# Shaping a minibinder against a lytic cellulose monooxygenase

The starting design is an 87-residue minibinder set against the surface loops of a C4-dehydrogenating lytic cellulose monooxygenase from Dothideomycetes.

Target: MFSLVTQLALALAPSFCLAHYTLGITTISTNTSAEWQYVRMTENHYNSAPLEDPSLPAIRCFEDPSLPKTSVATMAAGSNIAFKASNTIGHPGPILFYMAKAPEDTDISTWKADGEVWFKIYEKGATVDSTGVHFQTGMDSINATIPANVPAGDYLVRAEHIGLHKMKKPQFYIGCAQVRVTGGGSGTPGPLVAFPGAYEMDNAGISFNLYGSPVIPYPIPGPAVWKG

Starting design: MYKVRVKNEENEIIVPMEGLSEKLSAEKQLEILEKAKEEIFKKARELGVKDLSNSPIYVYEDGEWEPRAFNGAKNEEELLNLLKNLF

Co-folded model of the target and the binder:
């Protein structure tokens, strides 16, 4: 018989020494969730290992369908959502946020979001100078603002950080929060893309050589941000 | 098998990372990283190198050396944190 008290003691130690992480905790306004309350539990929930193959269905939400379903948070269009990393984010790489609107009368906790249903709402790449390509590192969370003009409804919010520190071996860190967006507007989100599909290993922003010569600007993968 | 190389124009320090993998417990991973950190600083002292902050770091993985950090670390705590971020 396994005790929650025993597992709590293990959760107080660093779960993983290498700079790997999960994105299982959200903050909406000032309300910080419990781990896996609103984010679909990811395959790496026990070891924080990254996804390395963007062609797999796991690129969508990194979820394991056999794990318990999670809840739906309510938030207003135009408000901010942050995803707290289980470890400080030390790998260089971009931050990307997407949303996908579930069809009406769909239980979002079981919705697979396959097909061209994803639109980008935020991207942060690198700055470039004569000394190299420079990404923000050292943060404990990543965040984006829900576009104010997005139609009200149930959405997945896909937070992503891509570690580019290994040549030709990108590391994908992904969490999908289940949110009910209130307010909003009559915008038409797009361009829409699919996961898998939007990323390929030969994409310049996926197989980027951070240490290359000459220094070149980082080509952020995925579609243009919907400015909604 | 991973190895770590800390290099500047005049000096090169190479230490092994015996058995490091993501399949290990966090405690075992930390043991390997702490040992590597200690060996790097030991070899730096033997070479008379006081500061590794301007010494790029490379990792040997899959038969090749690859750069993984442009600058090293000025002290042991910074080096340990940097080693965690190489993988």
């Amino acid at each position: 018989m396994f005790s929650l008290v025993t597992q709590l003691a293990l959760a107080l130690a660093p779960s993983f020494c290498l700079a790997h992480y999960t994105l299982g905790i959200t903050t909406i306004s000032t309300n910080t969730s419990a781990e896996w309350q609103y984010v679909r539990m990811t395959e790496n929930h026990y070891n924080s290992a990254p996804l390395e193959d963007p062609s797999l269905p796991a690129i969508r939400c990194f979820e394991d369908p056999s794990l318990p379903k999670t809840s739906v948070a309510t938030m207003a269009a135009g408000s901010n959502i942050a995803f707290k990393a289980s470890n400080t984010i030390g790998h260089p790489g971009p931050i990307l946020f997407y949303m996908a609107k579930a069809p009406e009368d769909t239980d979002i906790s079981t919705w697979k979001a396959d097909g061209e249903v994803w639109f980008k709402i935020y991207e942060k790449g690198a700055t470039v100078d004569s000394t190299g390509v420079h990404f923000q590192t050292g943060m404990d969370s990543i965040n984006a603002t829900i576009p104010a003009n997005v139609p009200a409804g149930d959405y997945l919010v896909r937070a992503e950080h891509i570690g580019l520190h290994k040549m030709k071996k990108p590391q994908f860190y992904i969490g999908c929060a289940q949110v009910r967006v209130t307010g909003g507007g009559s915008g038409t989100p797009g361009p829409l893309v699919a996961f898998p599909g939007a990323y390929e290993m030969d994409n310049a922003g996926i197989s980027f050589n951070l240490y290359g010569s000459p220094v070149i600007p980082y080509p952020i993968p995925g579609p243009a941000v919907w400015k909604g | 098998m991973y190895k770590v190389r800390v290099k500047n124009e005049e000096n090169e320090i190479i230490v092994p990372m015996e058995g490091l993998s993501e399949k290990l417990s966090a405690e075992k991973q930390l043991e390997i990283l702490e040992k590597a950190k200690e060996e790097i600083f030991k070899k730096a002292r033997e070479l008379g190198v006081k500061d590794l902050s301007n010494s790029p770091i490379y990792v040997y993985e899959d038969g090749e050396w690859e750069p993984r950090a442009f600058n090293g670390a000025k002290n042991e705590e910074e080096l340990l944190n940097l080693l965690k971020n190489l993988f």

The binder's first helix rests on target Phe16, Cys17 and Leu18, while the backbone of its C-terminal Phe87 hydrogen-bonds to target His20, His165 and Gln171. Binder Glu61 and Asp62 form salt bridges with the target's Lys166/Lys169 patch, and the binder's fourth strand and following loop meet target Tyr211.

All structures, and all verdicts on whether binding rises, falls or holds, are computed rather than measured. Each mutant is made from the template, the best binder so far, and its mutations carry forward only if it becomes the new template.

## Around target Tyr211

What does Y2F/L30H/R68G do? Binder Tyr2 has no lasting target contact, Leu30 touches target Cys17, and Arg68 lies against target Lys166 while its backbone bonds to Tyr211.

Result: This mutant is predicted to impair binding severely, and no reliable pose emerges. Glycine may loosen the strand, but the mutations cannot be judged separately.

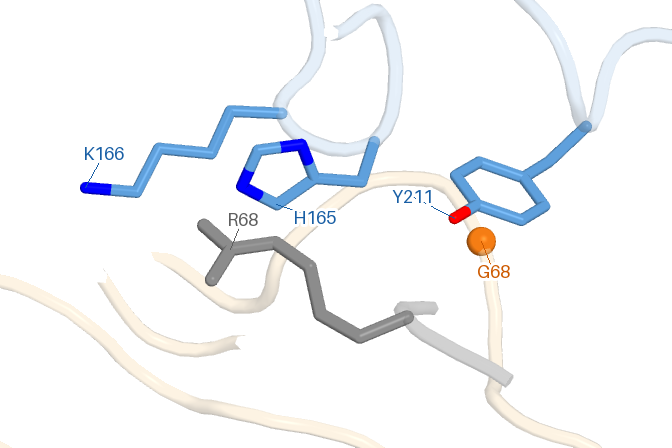
R68G laid onto the template's pose, with the old residue gray, the new orange, and target His165, Lys166 and Tyr211 blue. These views use one predicted model apiece and draw its polar contacts as dashes; some don't hold up in repeat predictions, and the text doesn't count them.

How does R68L/F70R fare? Binder Arg68 sits near the similarly charged target Lys166, and binder Phe70 leans on target Tyr211.

Result: The pair is predicted to improve binding, giving a new template. Arg70 still meets target Tyr211 and adds hydrogen bonds to the Leu210 and Gly212 backbone, plausibly because its long side chain can reach exposed carbonyls. Leu68 keeps its backbone bond without the charge repulsion. Elsewhere, binder Gln29 and Asn71 gain hydrogen bonds, while binder Lys84 loses its bond to target Ala19.

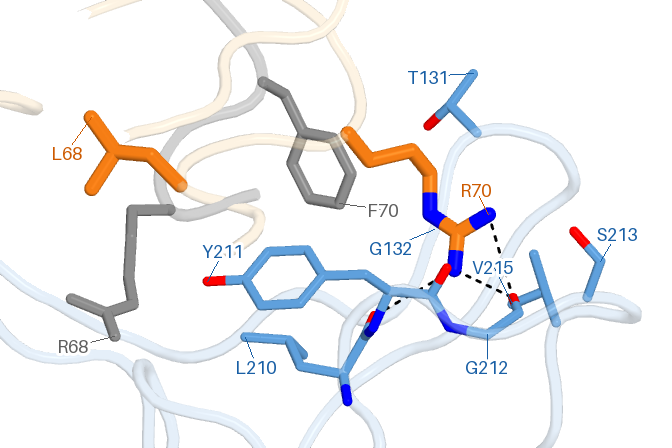
F70R and R68L, with target Thr131, Leu210, Tyr211 and Gly212.

## The binder's tail and its surroundings

What follows from Q29E/F87T? Both binder residues touch target Cys17. Gln29 also bonds to the backbone of target Leu18, and Phe87 to target His20, His165 and Gln171.

Result: Predicted binding is greatly impaired, leaving the pose uncertain. Glutamate cannot donate glutamine's hydrogen bond, and threonine offers less nonpolar surface; either could matter.

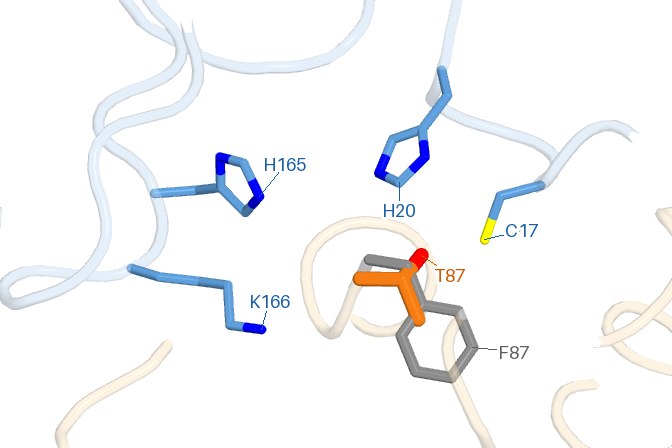
F87T, with target Cys17, His20, His165 and Lys166.

What about A69G/F87M? Binder Ala69 only grazes target Tyr211, while Phe87 rests on target Cys17.

Result: These mutations are predicted to impair binding. Met87 keeps target Cys17 but loses the bond to His165, and binder Asn71 releases target Thr131. Added flexibility at both positions may be the cost.

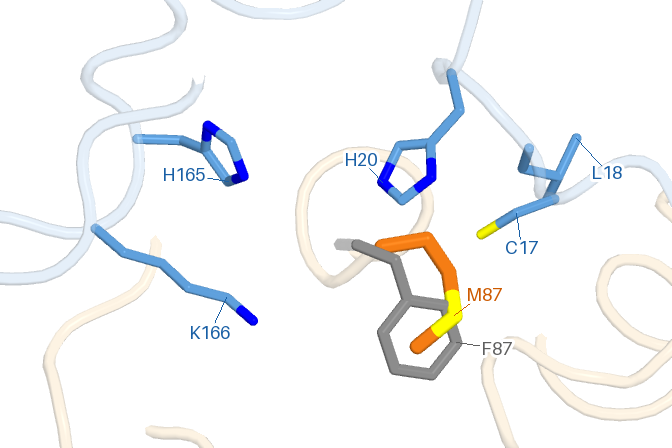
F87M, with target Cys17, Leu18, His20 and His165.

How does P67K/A69R/L86V compare? Binder Pro67 lies against target Tyr211, which Ala69 brushes, and Leu86 skims target His165 and Lys166.

Result: Binding is predicted to be impaired. Lys67 still meets target Tyr211 and the Val86 backbone gains a bond to target Lys166, so the contacts offer no clear explanation.

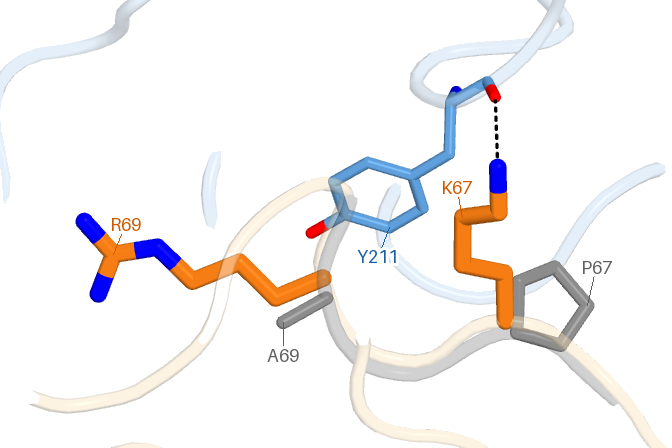
P67K and A69R beside target Tyr211.

What happens with R70Y/N85D/F87Q? Binder Arg70 bonds to target Leu210 and Gly212, Asn85 touches target Gly90, and Phe87 meets target Cys17.

Result: The prediction is sharply impaired binding, without a dependable pose. Losing arginine's hydrogen bonds or making the tail more polar could each contribute.

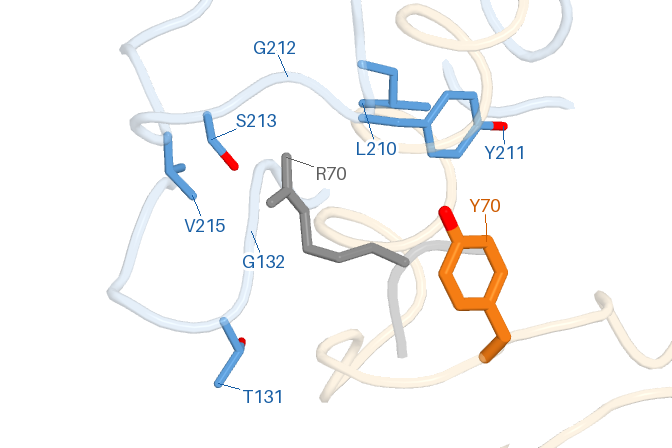
R70Y laid onto the template's pose, with target Leu210, Tyr211 and Gly212.

And Q29L/F87H? Binder Gln29 bonds to the backbone of target Leu18 and, like Phe87, contacts target Cys17.

Result: This combination is predicted to impair binding heavily, and the binder cannot be placed reliably. Leucine forfeits the side-chain hydrogen bond, and histidine may be too polar for position 87.

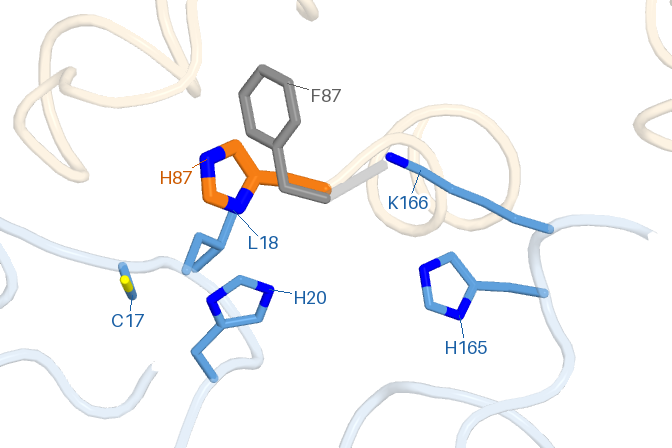
F87H, with target Cys17, His20 and His165.

## The binder's helices

What does L68V/K84F change? The backbone of binder Leu68 bonds to target Tyr211, and Lys84, in the second helix, lies against target Leu18.

Result: Modelled binding is severely impaired, with no trustworthy pose to show why. Valine's branching or phenylalanine's bulk might fit poorly.

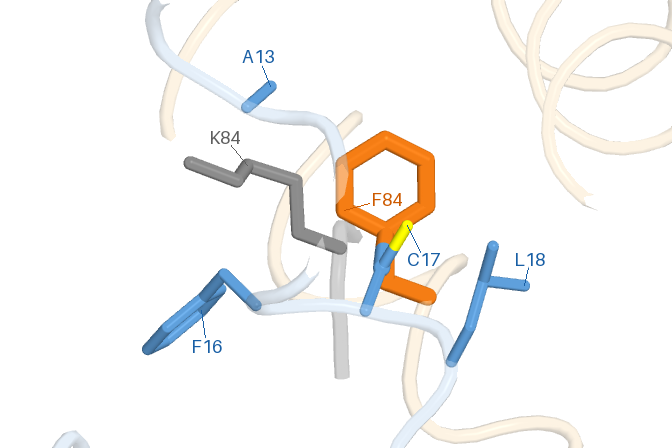
K84F, with target Ala13, Phe16, Cys17 and Leu18.

How does A26F/N85W turn out? Binder Ala26, in the first helix, touches target Leu18, and Asn85, in the second, touches target Gly90.

Result: The mutant is predicted to impair binding greatly, and its placement is unresolved. One or both rings may exceed the available space.

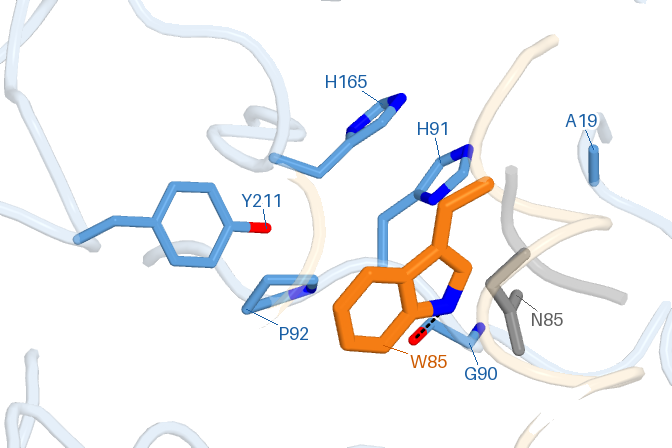
N85W, with target Ala19, Gly90, His91 and Pro92.

What comes of E22I/L30K? Binder Glu22, in a loop, lightly touches target Cys17 and His20, and Leu30 now just reaches target Leu18.

Result: Impaired binding is predicted. Both new side chains remain marginal to the interface, and although binder Asn85 shifts from target Gly90 toward His91 and His165, the cause is unclear.

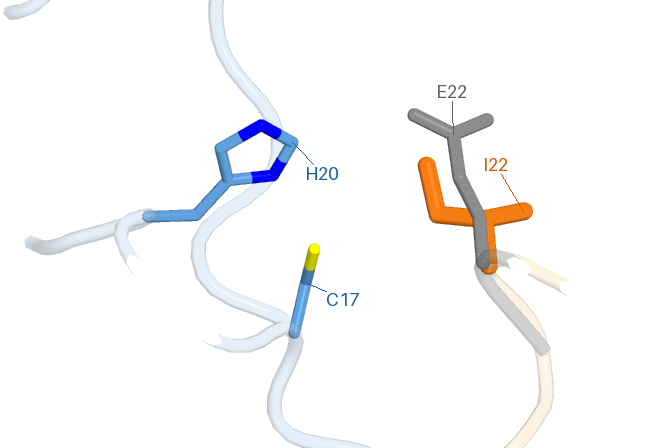
E22I beside target Cys17 and His20.

## The fourth strand, its loop and the tail

What is the effect of L68R/F87L? Binder Leu68 has a backbone bond to target Tyr211, and Phe87 touches target Cys17 while bonding to His20, His165 and Gln171.

Result: Binding is predicted to improve, and this mutant becomes the template. Leu87 retains those contacts except the bond to target His165, and binder Glu22 settles against target His20. The restored Arg68 touches target Lys166 despite their like charges, without the Tyr211 bond. Leucine may fit the tail's site better, though its contribution is not isolated.

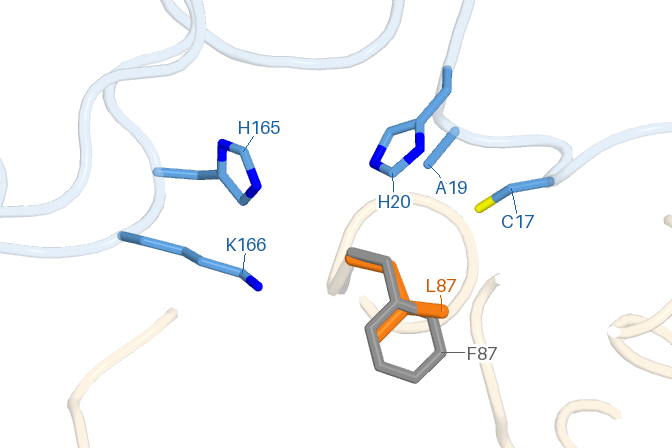
F87L, with target Cys17, Ala19, His20 and His165.

Where does E66G/R70F lead? Binder Glu66 grazes target Met167, while Arg70 lies along target Tyr211 and bonds to Gly212.

Result: Together they are predicted to impair binding severely. Gly66 makes no stable contact, Phe70 hardly reaches target Tyr211, and binder Pro67 and Arg68 lose their packing. The strand seems to loosen from the target.

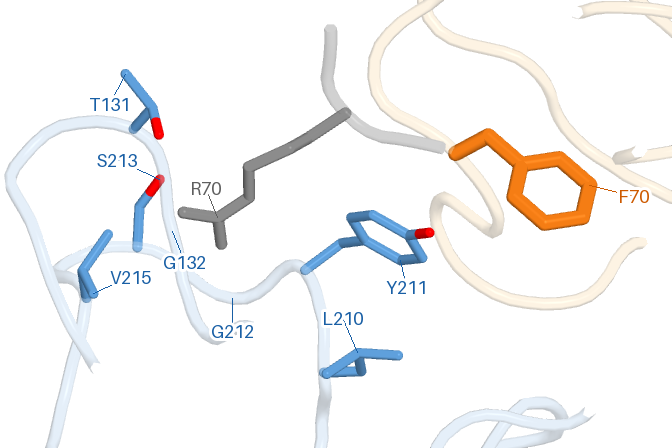
R70F, with target Leu210, Tyr211 and Gly212.

What of R70A/N71L? These binder loop residues hydrogen-bond to the target backbone, Arg70 at Gly212 and Asn71 at Thr131.

Result: The mutations are predicted to impair binding. Both bonds vanish, leaving only glancing contacts, which suggests that this loop benefits from side-chain hydrogen-bond donors.

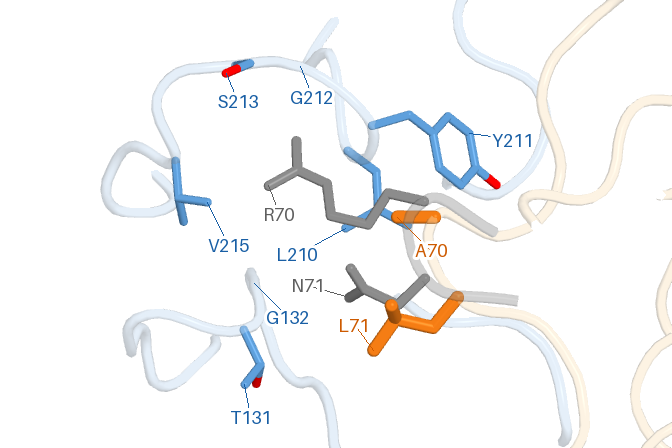
R70A and N71L, with target Thr131, Tyr211 and Gly212.

## Around target Leu18, Gly90 and His165

How does A26M/L87I perform? Binder Ala26 sits against target Leu18, and Leu87 against target Cys17.

Result: Computed binding is impaired, even though Met26 also reaches target Phe16 and Ile87 regains the bond to target His165. The contacts do not account for the decline.

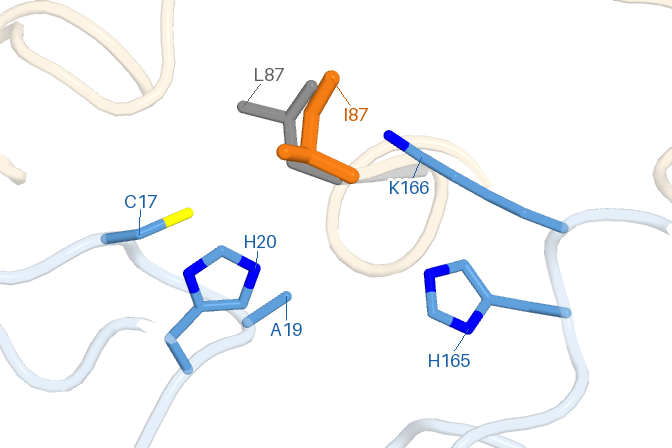
L87I, with target Cys17, Ala19, His20 and His165.

What does K23N/L24Q/N85F bring? Binder Lys23 has no persistent partner, and its loop neighbour Leu24 brushes target Ser15 through Cys17. Asn85 touches target Gly90 and bonds through its backbone to target His91.

Result: This mutant is predicted to improve binding and becomes the template. Phe85 keeps the backbone bond and spreads across target Ala19, Thr88 and Gly90. Asn23 and Gln24 gain no contacts, so the ring's broader packing is the likeliest cause, though unproven.

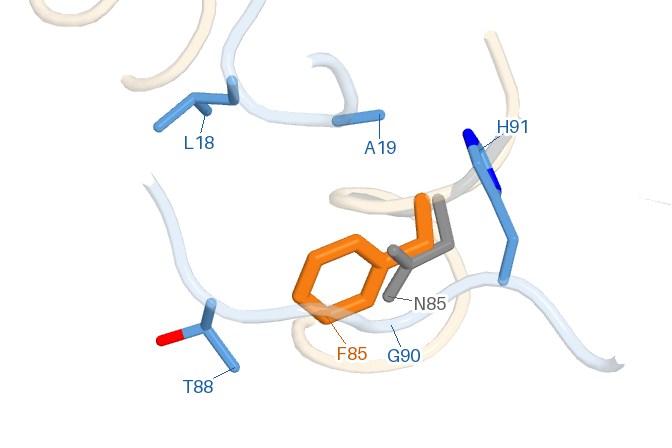
N85F, with target Ala19, Thr88, Gly90 and His91.

How does the template respond to R70Y/L86W? Binder Arg70 engages target Tyr211 and Gly212, and Leu86 skims target His165 and Lys166.

Result: A large impairment of binding is predicted. Trp86 nestles against target His165 and Lys166, but Tyr70 merely grazes target Thr131, and binder Arg68 leaves target Lys166. The new packing apparently cannot offset those losses.

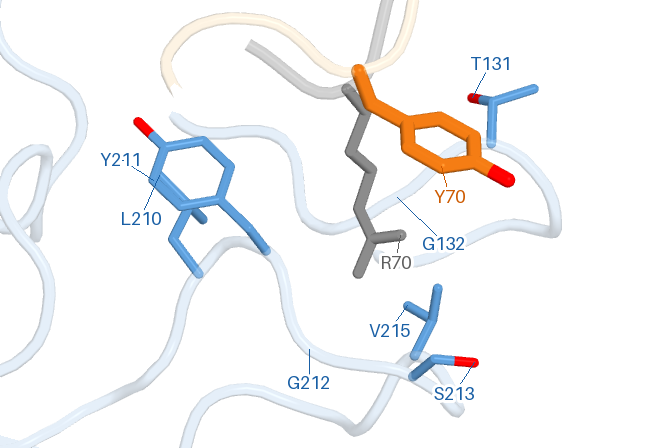
R70Y, with target Thr131, Tyr211 and Gly212.

## The whole interface

The best design carries K23N/L24Q/F70R/N85F/F87L. It is predicted to bind far better than the start, with a confidently modelled interface.

Final design: MYKVRVKNEENEIIVPMEGLSENQSAEKQLEILEKAKEEIFKKARELGVKDLSNSPIYVYEDGEWEPRARNGAKNEEELLNLLKFLL

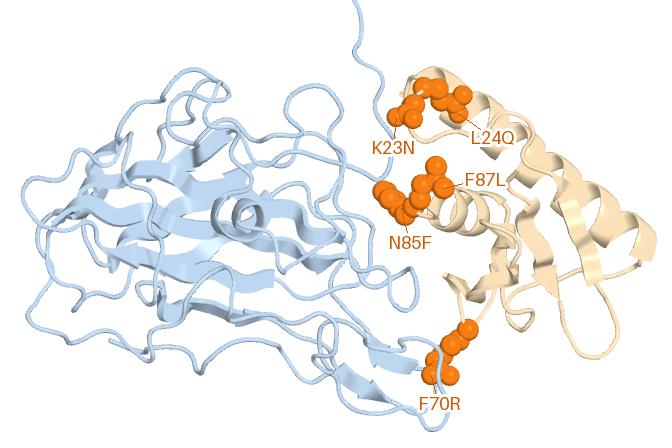
The final complex, with the target pale blue, the binder pale orange, and side chains that differ from the start as orange spheres.

Since every mutant combines mutations, lessons about single positions are inferences. The predictions favor arginine at binder position 70, lying along target Tyr211 and bonding to the Gly212 backbone. They favor phenylalanine at 85, covering target Ala19, Thr88 and Gly90. At 87 they favor leucine, with its side chain on target Cys17 and its backbone bonded to His20, His165 and Gln171.

In support, the favored binder keeps a small Ala26 and a hydrogen-bonding Gln29 beside target Leu18, acidic Glu61 and Asp62 opposite the target lysines, and Pro67 against target Tyr211. Binder position 68 appears to accept arginine or leucine.

The predictions argue against aromatic residues or alanine at 70, polar residues at 87, aspartate or tryptophan at 85, larger residues at 26, and glycine in the fourth strand.